Client: The target is a thioredoxin domain-containing protein from Betaproteobacteria, and its site is a largely acidic stretch of loops and helices with exposed hydrophobic side chains.

Target sequence: MSNRLMSNLLVACLCAEWCDTCRKYRPDFVALGQEFSQHRFVWIDIEDQGDLVIDIEIENFPTLLVAQGSRLLFAGTMLPHIGHLRRLLQTLDESAVPQVGELSPVELAAFHTLAAQLDRGKA

Starting minibinder: DDDDIDALRRILELVLDFVRRNRINDRDFLDDLFDALAIFFWRRFQREFRRERRRRRRDGDDDDDREFYRRLFRKYLPIIDEAKAELDAFANQ

Predicted complex (target, then binder):
């Protein structure tokens, strides 16, 4: 199974601790990261790590970033049911068209910058 | 100058009046309403932060953006906490 799925994806969730939706989502996100141990799951609390997300205009929570190196595969709001993220990770392949919605060039650059910062050394 | 916060308090009062007039006490609805209010307050904070960062950089202030971000957000925390407390009170009736 794993040799047919992408590996080494960055999967980052941008959320706020004061948000009830985020508090409920976080345990599911952690558990999914254990299920997809070939990927790097990162939880970003926008209050504590504001320097990482300063230039991202967050419309709603959760906001997800999925990237392979510098290539964005998904960026934007996702419904707060972990099955949506699971399905995304199960269906991504090397030919997938990135799901970045209608992000402005500034927003797209902000997500690229975040992906690059997280890739470089946060283990 | 708390003019932005005063505007947010007026919005909160309108929401609380709506909840009161309609006798809303459903926990799931009130939790969703709080999340919507908190996100709205957060987006107002983000706009103020970006505006102030541009001004500070134009004026030559190179101070730590992370520390400024945290200081500015603390201005918004009381209204977020107030919204949570008020909506929880309706859910507990």
């Amino acid at each position: 199974m794993s040799n047919r799925l992408m590996s080494n994806l960055l999967v980052a969730c941008l959320c706020a601790e004061w948000c009830d939706t985020c508090r409920k989502y976080r345990p599911d996100f952690v558990a999914l990261g254990q299920e997809f141990s070939q990927h790097r799951f990162v939880w970003i609390d926008i209050e504590d790590q504001g320097d990482l997300v300063i230039d991202i205009e967050i419309e709603n929570f959760p906001t997800l970033l999925v990237a392979q190196g510098s290539r964005l595969l998904f960026a934007g709001t996702m419904l707060p049911h972990i099955g949506h993220l699971r399905r995304l990770l199960q269906t991504l392949d090397e030919s997938a068209v990135p799901q970045v919605g209608e992000l402005s060039p500034v927003e797209l650059a902000a997500f690229h910058t975040l992906a690059a910062q997280l890739d470089r050394g946060k283990a | 100058d708390d003019d932005d916060i005063d505007a947010l308090r007026r919005i909160l009062e309108l929401v609380l009046d709506f909840v009161r007039r309609n006798r809303i006490n459903d926990r799931d609805f009130l939790d969703d309403l709080f999340d919507a209010l908190a996100i709205f307050f957060w987006r107002r904070f983000q706009r103020e932060f970006r505006r102030e960062r541009r001004r500070r950089r134009r004026d030559g202030d190179d101070d730590d953006d992370r520390e400024f971000y945290r200081r500015l957000f603390r201005k918004y925390l009381p209204i977020i906490d107030e919204a949570k407390a008020e909506l929880d009170a309706f859910a507990n009736q």

Consultant: Every structure and binding effect here comes from computation, not experiment. The binder meets the site with its second and third helices. Each mutant is compared with the template, the best design so far. Swaps are always in the binder, and the residues it touches are the target's.

Client: Take leucine in place of Phe34 and alanine in place of both Arg53 and Tyr69. Phe34 grazes target Trp18, Arg53 pairs with Asp55, and Tyr69 hydrogen-bonds to Ile46's backbone and covers Gly50 and Ile54. Is that a predicted improvement or a regression?

Consultant: A regression. None of the replacements keeps a steady contact, which probably outweighs binder Arg50's new salt bridge to Glu57.

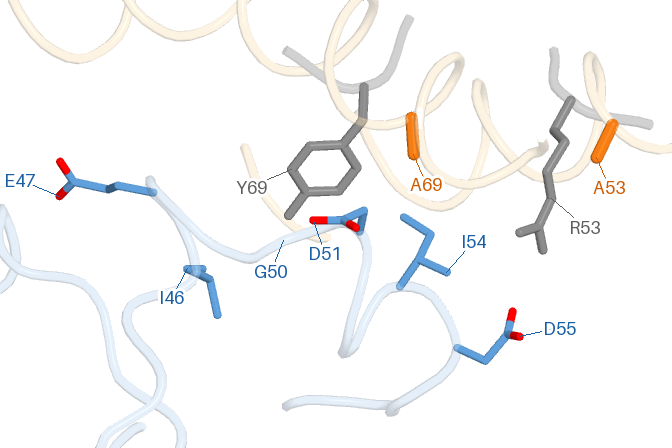
Alanine in place of Tyr69 and Arg53, old side chains gray and new orange, with target residues including Ile54 and Asp55 blue. Each close-up shows one of several predicted models, with close polar atoms joined by dashes; some don't hold up in repeat predictions, and the text doesn't count them.

Client: Consider glutamate in place of Gln46, methionine in place of Arg50 and isoleucine in place of Arg66. All three originals hydrogen-bond to target backbone, and Arg66 also pairs with Asp51. True or false: predicted binding strengthens.

Consultant: False; it gets far weaker, with no reliable pose. Removing positive charges and adding a negative one likely suits this acidic surface poorly.

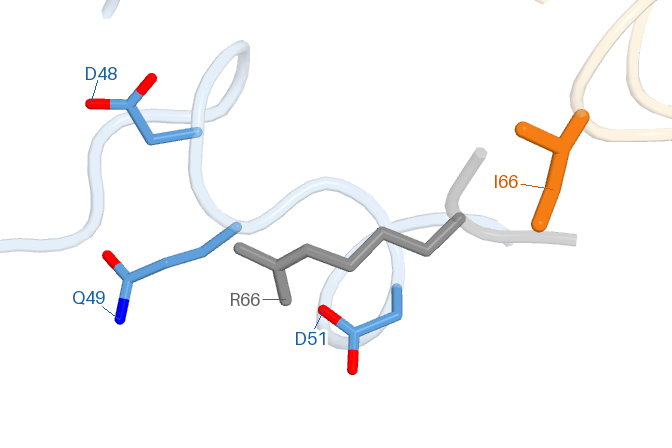
Isoleucine in place of Arg66, overlaid near target Asp48 and Asp51.

Client: Binder Asp31 sits near target Asp20, a like charge. Is serine in place of Asp31, with histidine in place of Tyr69 over Gly50 and Ile54, predicted to improve things?

Consultant: No, it is roughly equal. Ser31 hydrogen-bonds to Asp20, while His69 keeps only Gly50. Relieved repulsion may offset lost contacts.

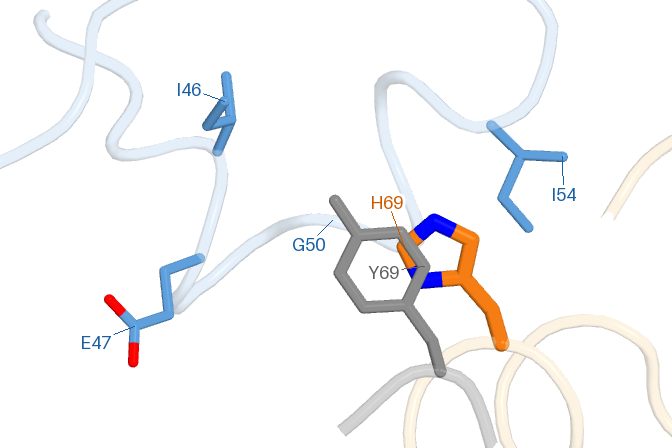
Histidine in place of Tyr69, near target Gly50 and Ile54.

Client: Binder Arg43 rests against Glu59, Arg53 pairs with Asp55, and Arg70 bonds to Asp48's backbone. With methionine in place of Arg43, glutamine in place of Arg53 and glutamate in place of Arg70, which is predicted to bind more tightly, mutant or template?

Consultant: The template, by far. The mutant has no dependable placement, plausibly because it gives up positive charge facing acidic residues.

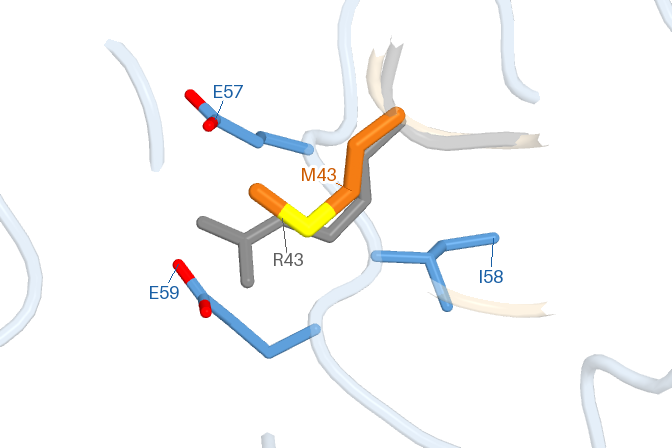
Methionine in place of Arg43, overlaid near target Glu57 and Glu59.

Client: Now lysine in place of Arg43, phenylalanine in place of Tyr69 and glutamine in place of Phe73. Arg43 touches Glu59, Tyr69 bonds to Ile46, and Phe73 lies against Trp18 and Glu47. Does the modelled hold stay as good?

Consultant: No, it is far poorer, and the pose is uncertain. Losing the guanidinium, the hydroxyl or the aromatic ring could each contribute.

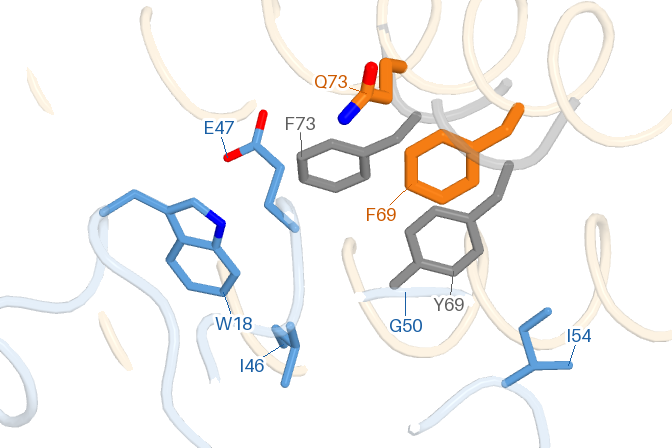
Phenylalanine in place of Tyr69 and glutamine in place of Phe73, overlaid near target Trp18 and Ile46.

Client: Take serine in place of Asp31, tyrosine in place of Asp81 and arginine in place of Lys84. Asp81 has no steady contact; Asp31 and Lys84 face like charges, target Asp20 and Arg23. Predicted improvement or regression?

Consultant: An improvement, and this becomes the template. Ser31 bonds to Asp20. Tyr81 lies against Trp18 and Glu47, hydrogen-bonding to the latter. Arg84, though still near Arg23, reaches Trp18's backbone and pairs with Asp20. These added third-helix contacts probably help, but no swap is isolated.

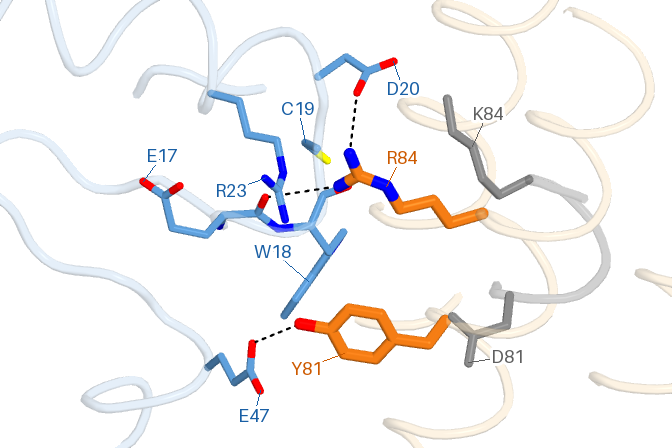
Arginine in place of Lys84 and tyrosine in place of Asp81, near target Trp18, Asp20 and Glu47.

Client: Binder Phe49 covers Ile54, and Leu77 touches Trp18 and Glu47. True or false: leucine in place of Phe49 with methionine in place of Leu77 strengthens predicted binding.

Consultant: False; it weakens. Leu49 still meets Ile54, but Met77 loses Glu47, and binder Gln46 lets go of Ile54. The original shapes may fit more closely.

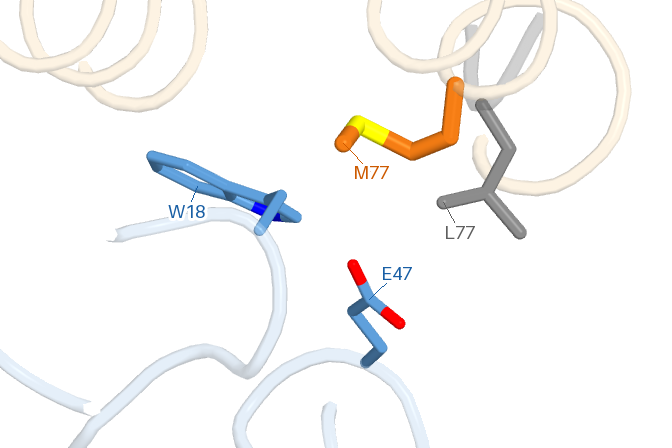
Methionine in place of Leu77, near target Trp18 and Glu47.

Client: Binder Phe68 has no steady partner, while Tyr69 touches Ile46, Gly50, Asp51 and Ile54. Would you expect an improvement from leucine in place of Phe68 and histidine in place of Tyr69?

Consultant: Yes, an improvement, and both carry forward. His69 touches only Ile54, and binder Asp35 regains a bond to Asp20's backbone. The contacts don't readily explain the gain; the earlier histidine mutant only ties, so Leu68 or the changed template may matter.

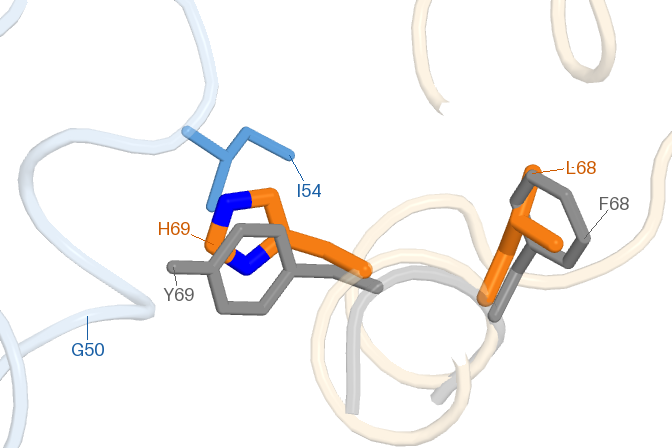
Histidine in place of Tyr69 and leucine in place of Phe68, overlaid, with target Gly50 and Ile54.

Client: Next is tyrosine in place of both Phe40, which lacks steady contact, and Trp42, which meets Trp18 and Ile46. Which has tighter predicted binding, mutant or template?

Consultant: The mutant, which becomes the template. Tyr42 keeps both partners and adds Ile58, while Tyr40 stays off the target. The smaller ring may settle better into this hydrophobic patch, though Tyr40 could help indirectly.

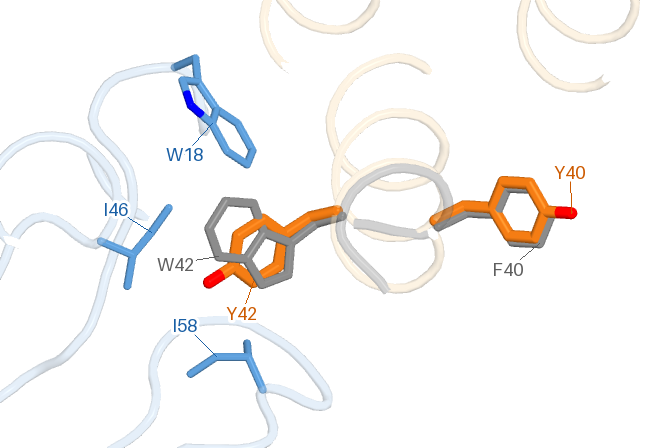
Tyrosine in place of Trp42 and Phe40, with target Trp18, Ile46 and Ile58.

Client: Binder Ser31 bonds to Asp20, Asp35 to Thr21 and the backbone there, and Ala38 touches Trp18. With phenylalanine in place of Ser31, glutamine in place of Asp35 and proline in place of Ala38, is the modelled grip as good?

Consultant: No, far weaker. Phe31 cannot keep serine's hydrogen bond, and Gln35 retains Thr21 but loses the backbone bonds. Pro38 still meets Trp18, yet likely strains the second helix.

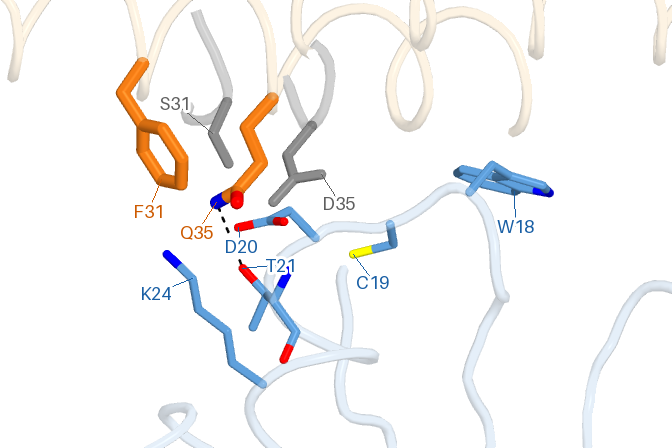
Glutamine in place of Asp35 and phenylalanine in place of Ser31, near target Asp20 and Thr21.

Client: Consider alanine in place of Arg43, glutamate in place of Phe49 and tyrosine in place of Arg53. The originals engage Ile58's backbone and Glu59, Ile54, and Asp55, respectively. Is the prediction an improvement or a regression?

Consultant: A large regression, without a trustworthy pose. Likely causes are the lost arginines and an acid facing hydrophobic target Ile54.

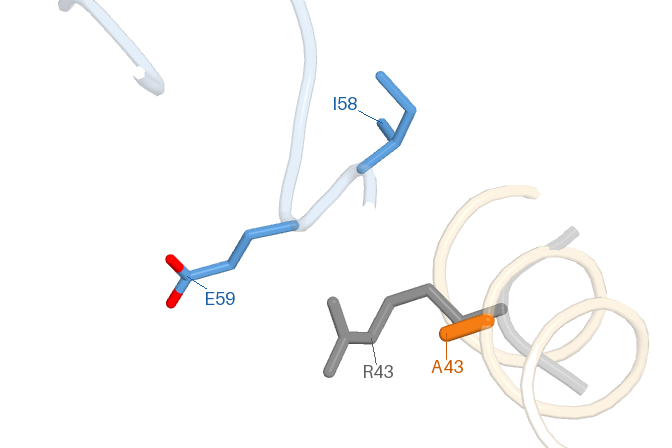
Alanine in place of Arg43, overlaid near target Ile58 and Glu59.

Client: Binder Gln46 bonds to the backbone of Ile56 and Ile58; Arg84 holds Trp18 and Asp20. True or false: methionine in place of Gln46 with asparagine in place of Arg84 strengthens computed binding.

Consultant: False; it weakens. Met46 merely brushes Ile54, while Asn84 touches Trp18 and bonds to Arg23. That probably cannot replace the lost backbone hydrogen bonds.

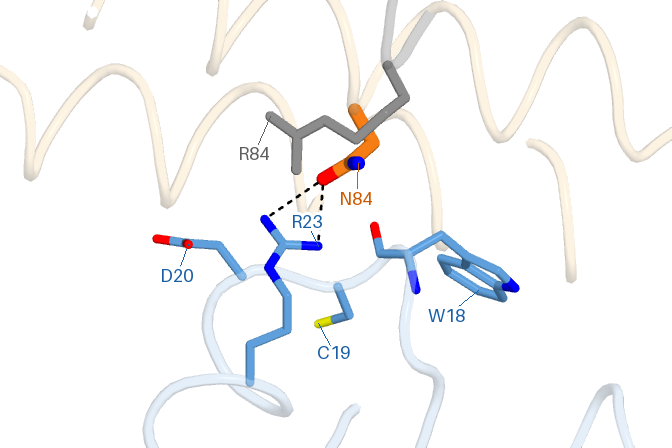
Asparagine in place of Arg84, near target Trp18, Asp20 and Arg23.

Client: Binder Phe34 now leans on Trp18, and Arg43 engages Ile58 and Glu59. Is isoleucine in place of Phe34 with tyrosine in place of Arg43 predicted to be better?

Consultant: No, a step backward. Neither keeps a steady contact. Isoleucine may lack the reach, and tyrosine lacks arginine's flexibility and charge.

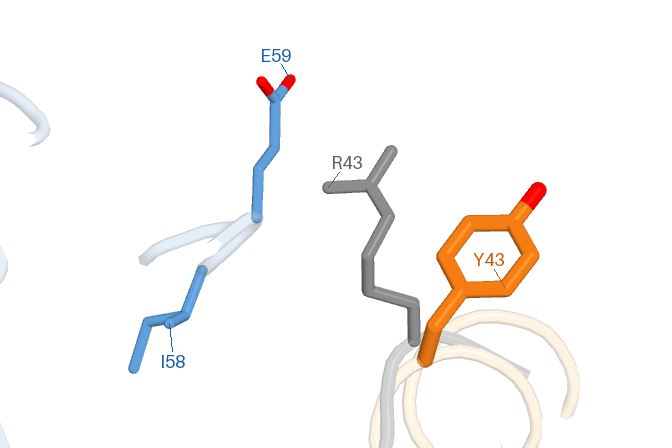
Tyrosine in place of Arg43, with target Ile58 and Glu59.

Client: Binder Asp63 sits in a loop without steady contact, and His69 touches Gly50 and Ile54. With glutamate in place of Asp63 and arginine in place of His69, does mutant or template bind more tightly in the predictions?

Consultant: Neither; they look equivalent, so the template stays. Arg69 bonds to Ile46's backbone, perhaps offset by backbone bonds lost from binder Arg43 and Gln46.

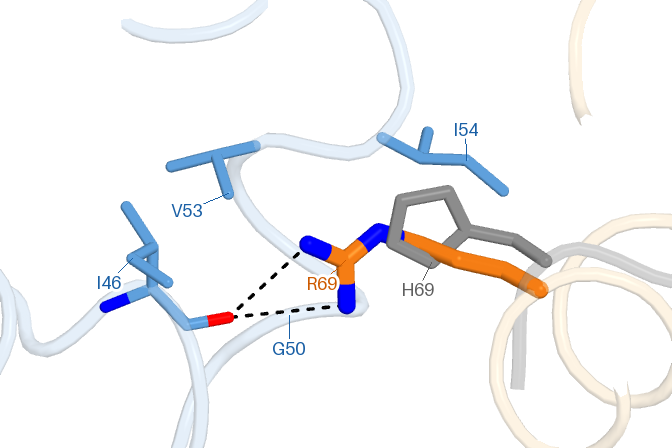
Arginine in place of His69, near target Ile46, Gly50 and Ile54.

Client: Binder Asp35 grips Cys19 through Thr21, and Arg84 holds Trp18 and Asp20. With arginine in place of Asp35 and phenylalanine in place of Arg84, is the mutant expected to hold on as well?

Consultant: No, much less well, and no convincing pose emerges. Arginine cannot accept hydrogen bonds as aspartate does, and phenylalanine cannot form a salt bridge, which may undo this end of the interface.

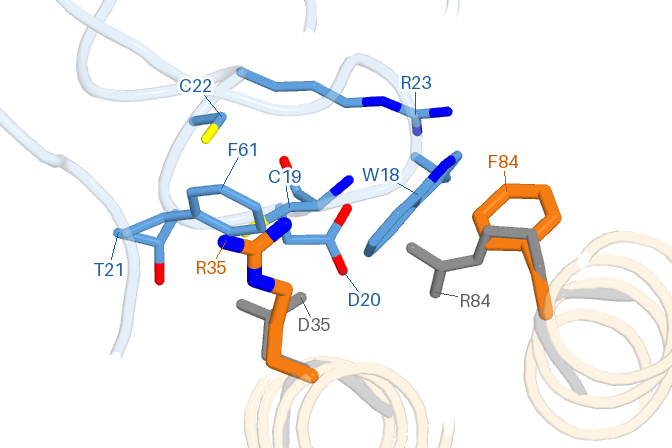
Arginine in place of Asp35 and phenylalanine in place of Arg84, overlaid near target Trp18, Asp20 and Thr21.

Client: Take glutamate in place of Arg50, which pairs with Glu57, and leucine in place of Phe73, which meets Ile46 and Glu47. Predicted improvement or regression?

Consultant: Neither; it is on par, and the template stays. Glu50 only skims Ile54, and Leu73 scarcely reaches the old partners. The contacts don't explain this tolerance.

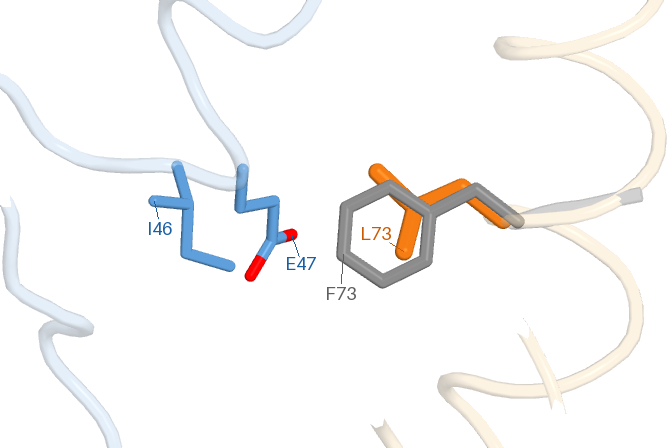
Leucine in place of Phe73, near target Ile46 and Glu47.

Client: Binder Leu30 and Leu33 lack steady contacts, while Ala38 touches Trp18. True or false: isoleucine in place of both leucines, with glycine in place of Ala38, strengthens predicted binding.

Consultant: False; it is essentially unchanged, so the template stands. Gly38 hardly reaches Trp18, while binder Asp28 pairs with Lys24, possibly compensating.

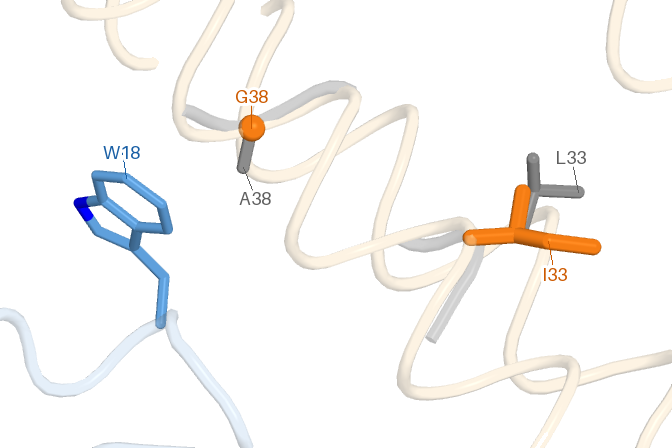
Glycine in place of Ala38 and isoleucine in place of Leu33, with target Trp18.

Client: Which design is best overall?

Consultant: The one carrying Ser31, Tyr40, Tyr42, Leu68, His69, Tyr81 and Arg84. It has a confidently modelled interface and far better predicted binding than the start.

Final sequence: DDDDIDALRRILELVLDFVRRNRINDRDFLSDLFDALAIYFYRRFQREFRRERRRRRRDGDDDDDRELHRRLFRKYLPIIYEARAELDAFANQ

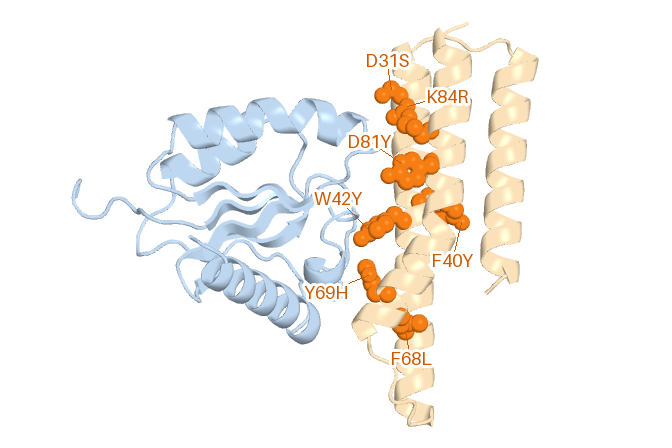
The whole final complex, target pale blue and binder pale orange, with side chains that differ from the start as orange spheres.

Client: What does this target want from a binder?

Consultant: The predictions favor surrounding target Trp18 with aromatic rings at binder positions 34, 42 and 81, and covering target Ile54 with Phe49. They favor polar side chains that bond to exposed target backbone, namely Asp35, Arg43 and Gln46. For the target's acids, they favor Ser31 and Arg84 beside Asp20, and Arg53 beside Asp55.

Binder positions 50, 69 and 73 allow some variation, and 38 suits a small residue. Because the swaps come in groups, these individual roles are inferences. The predictions argue against removing several interface arginines together, replacing the backbone-bonding residues at 35, 43, 46 and 84, or putting proline in the second helix.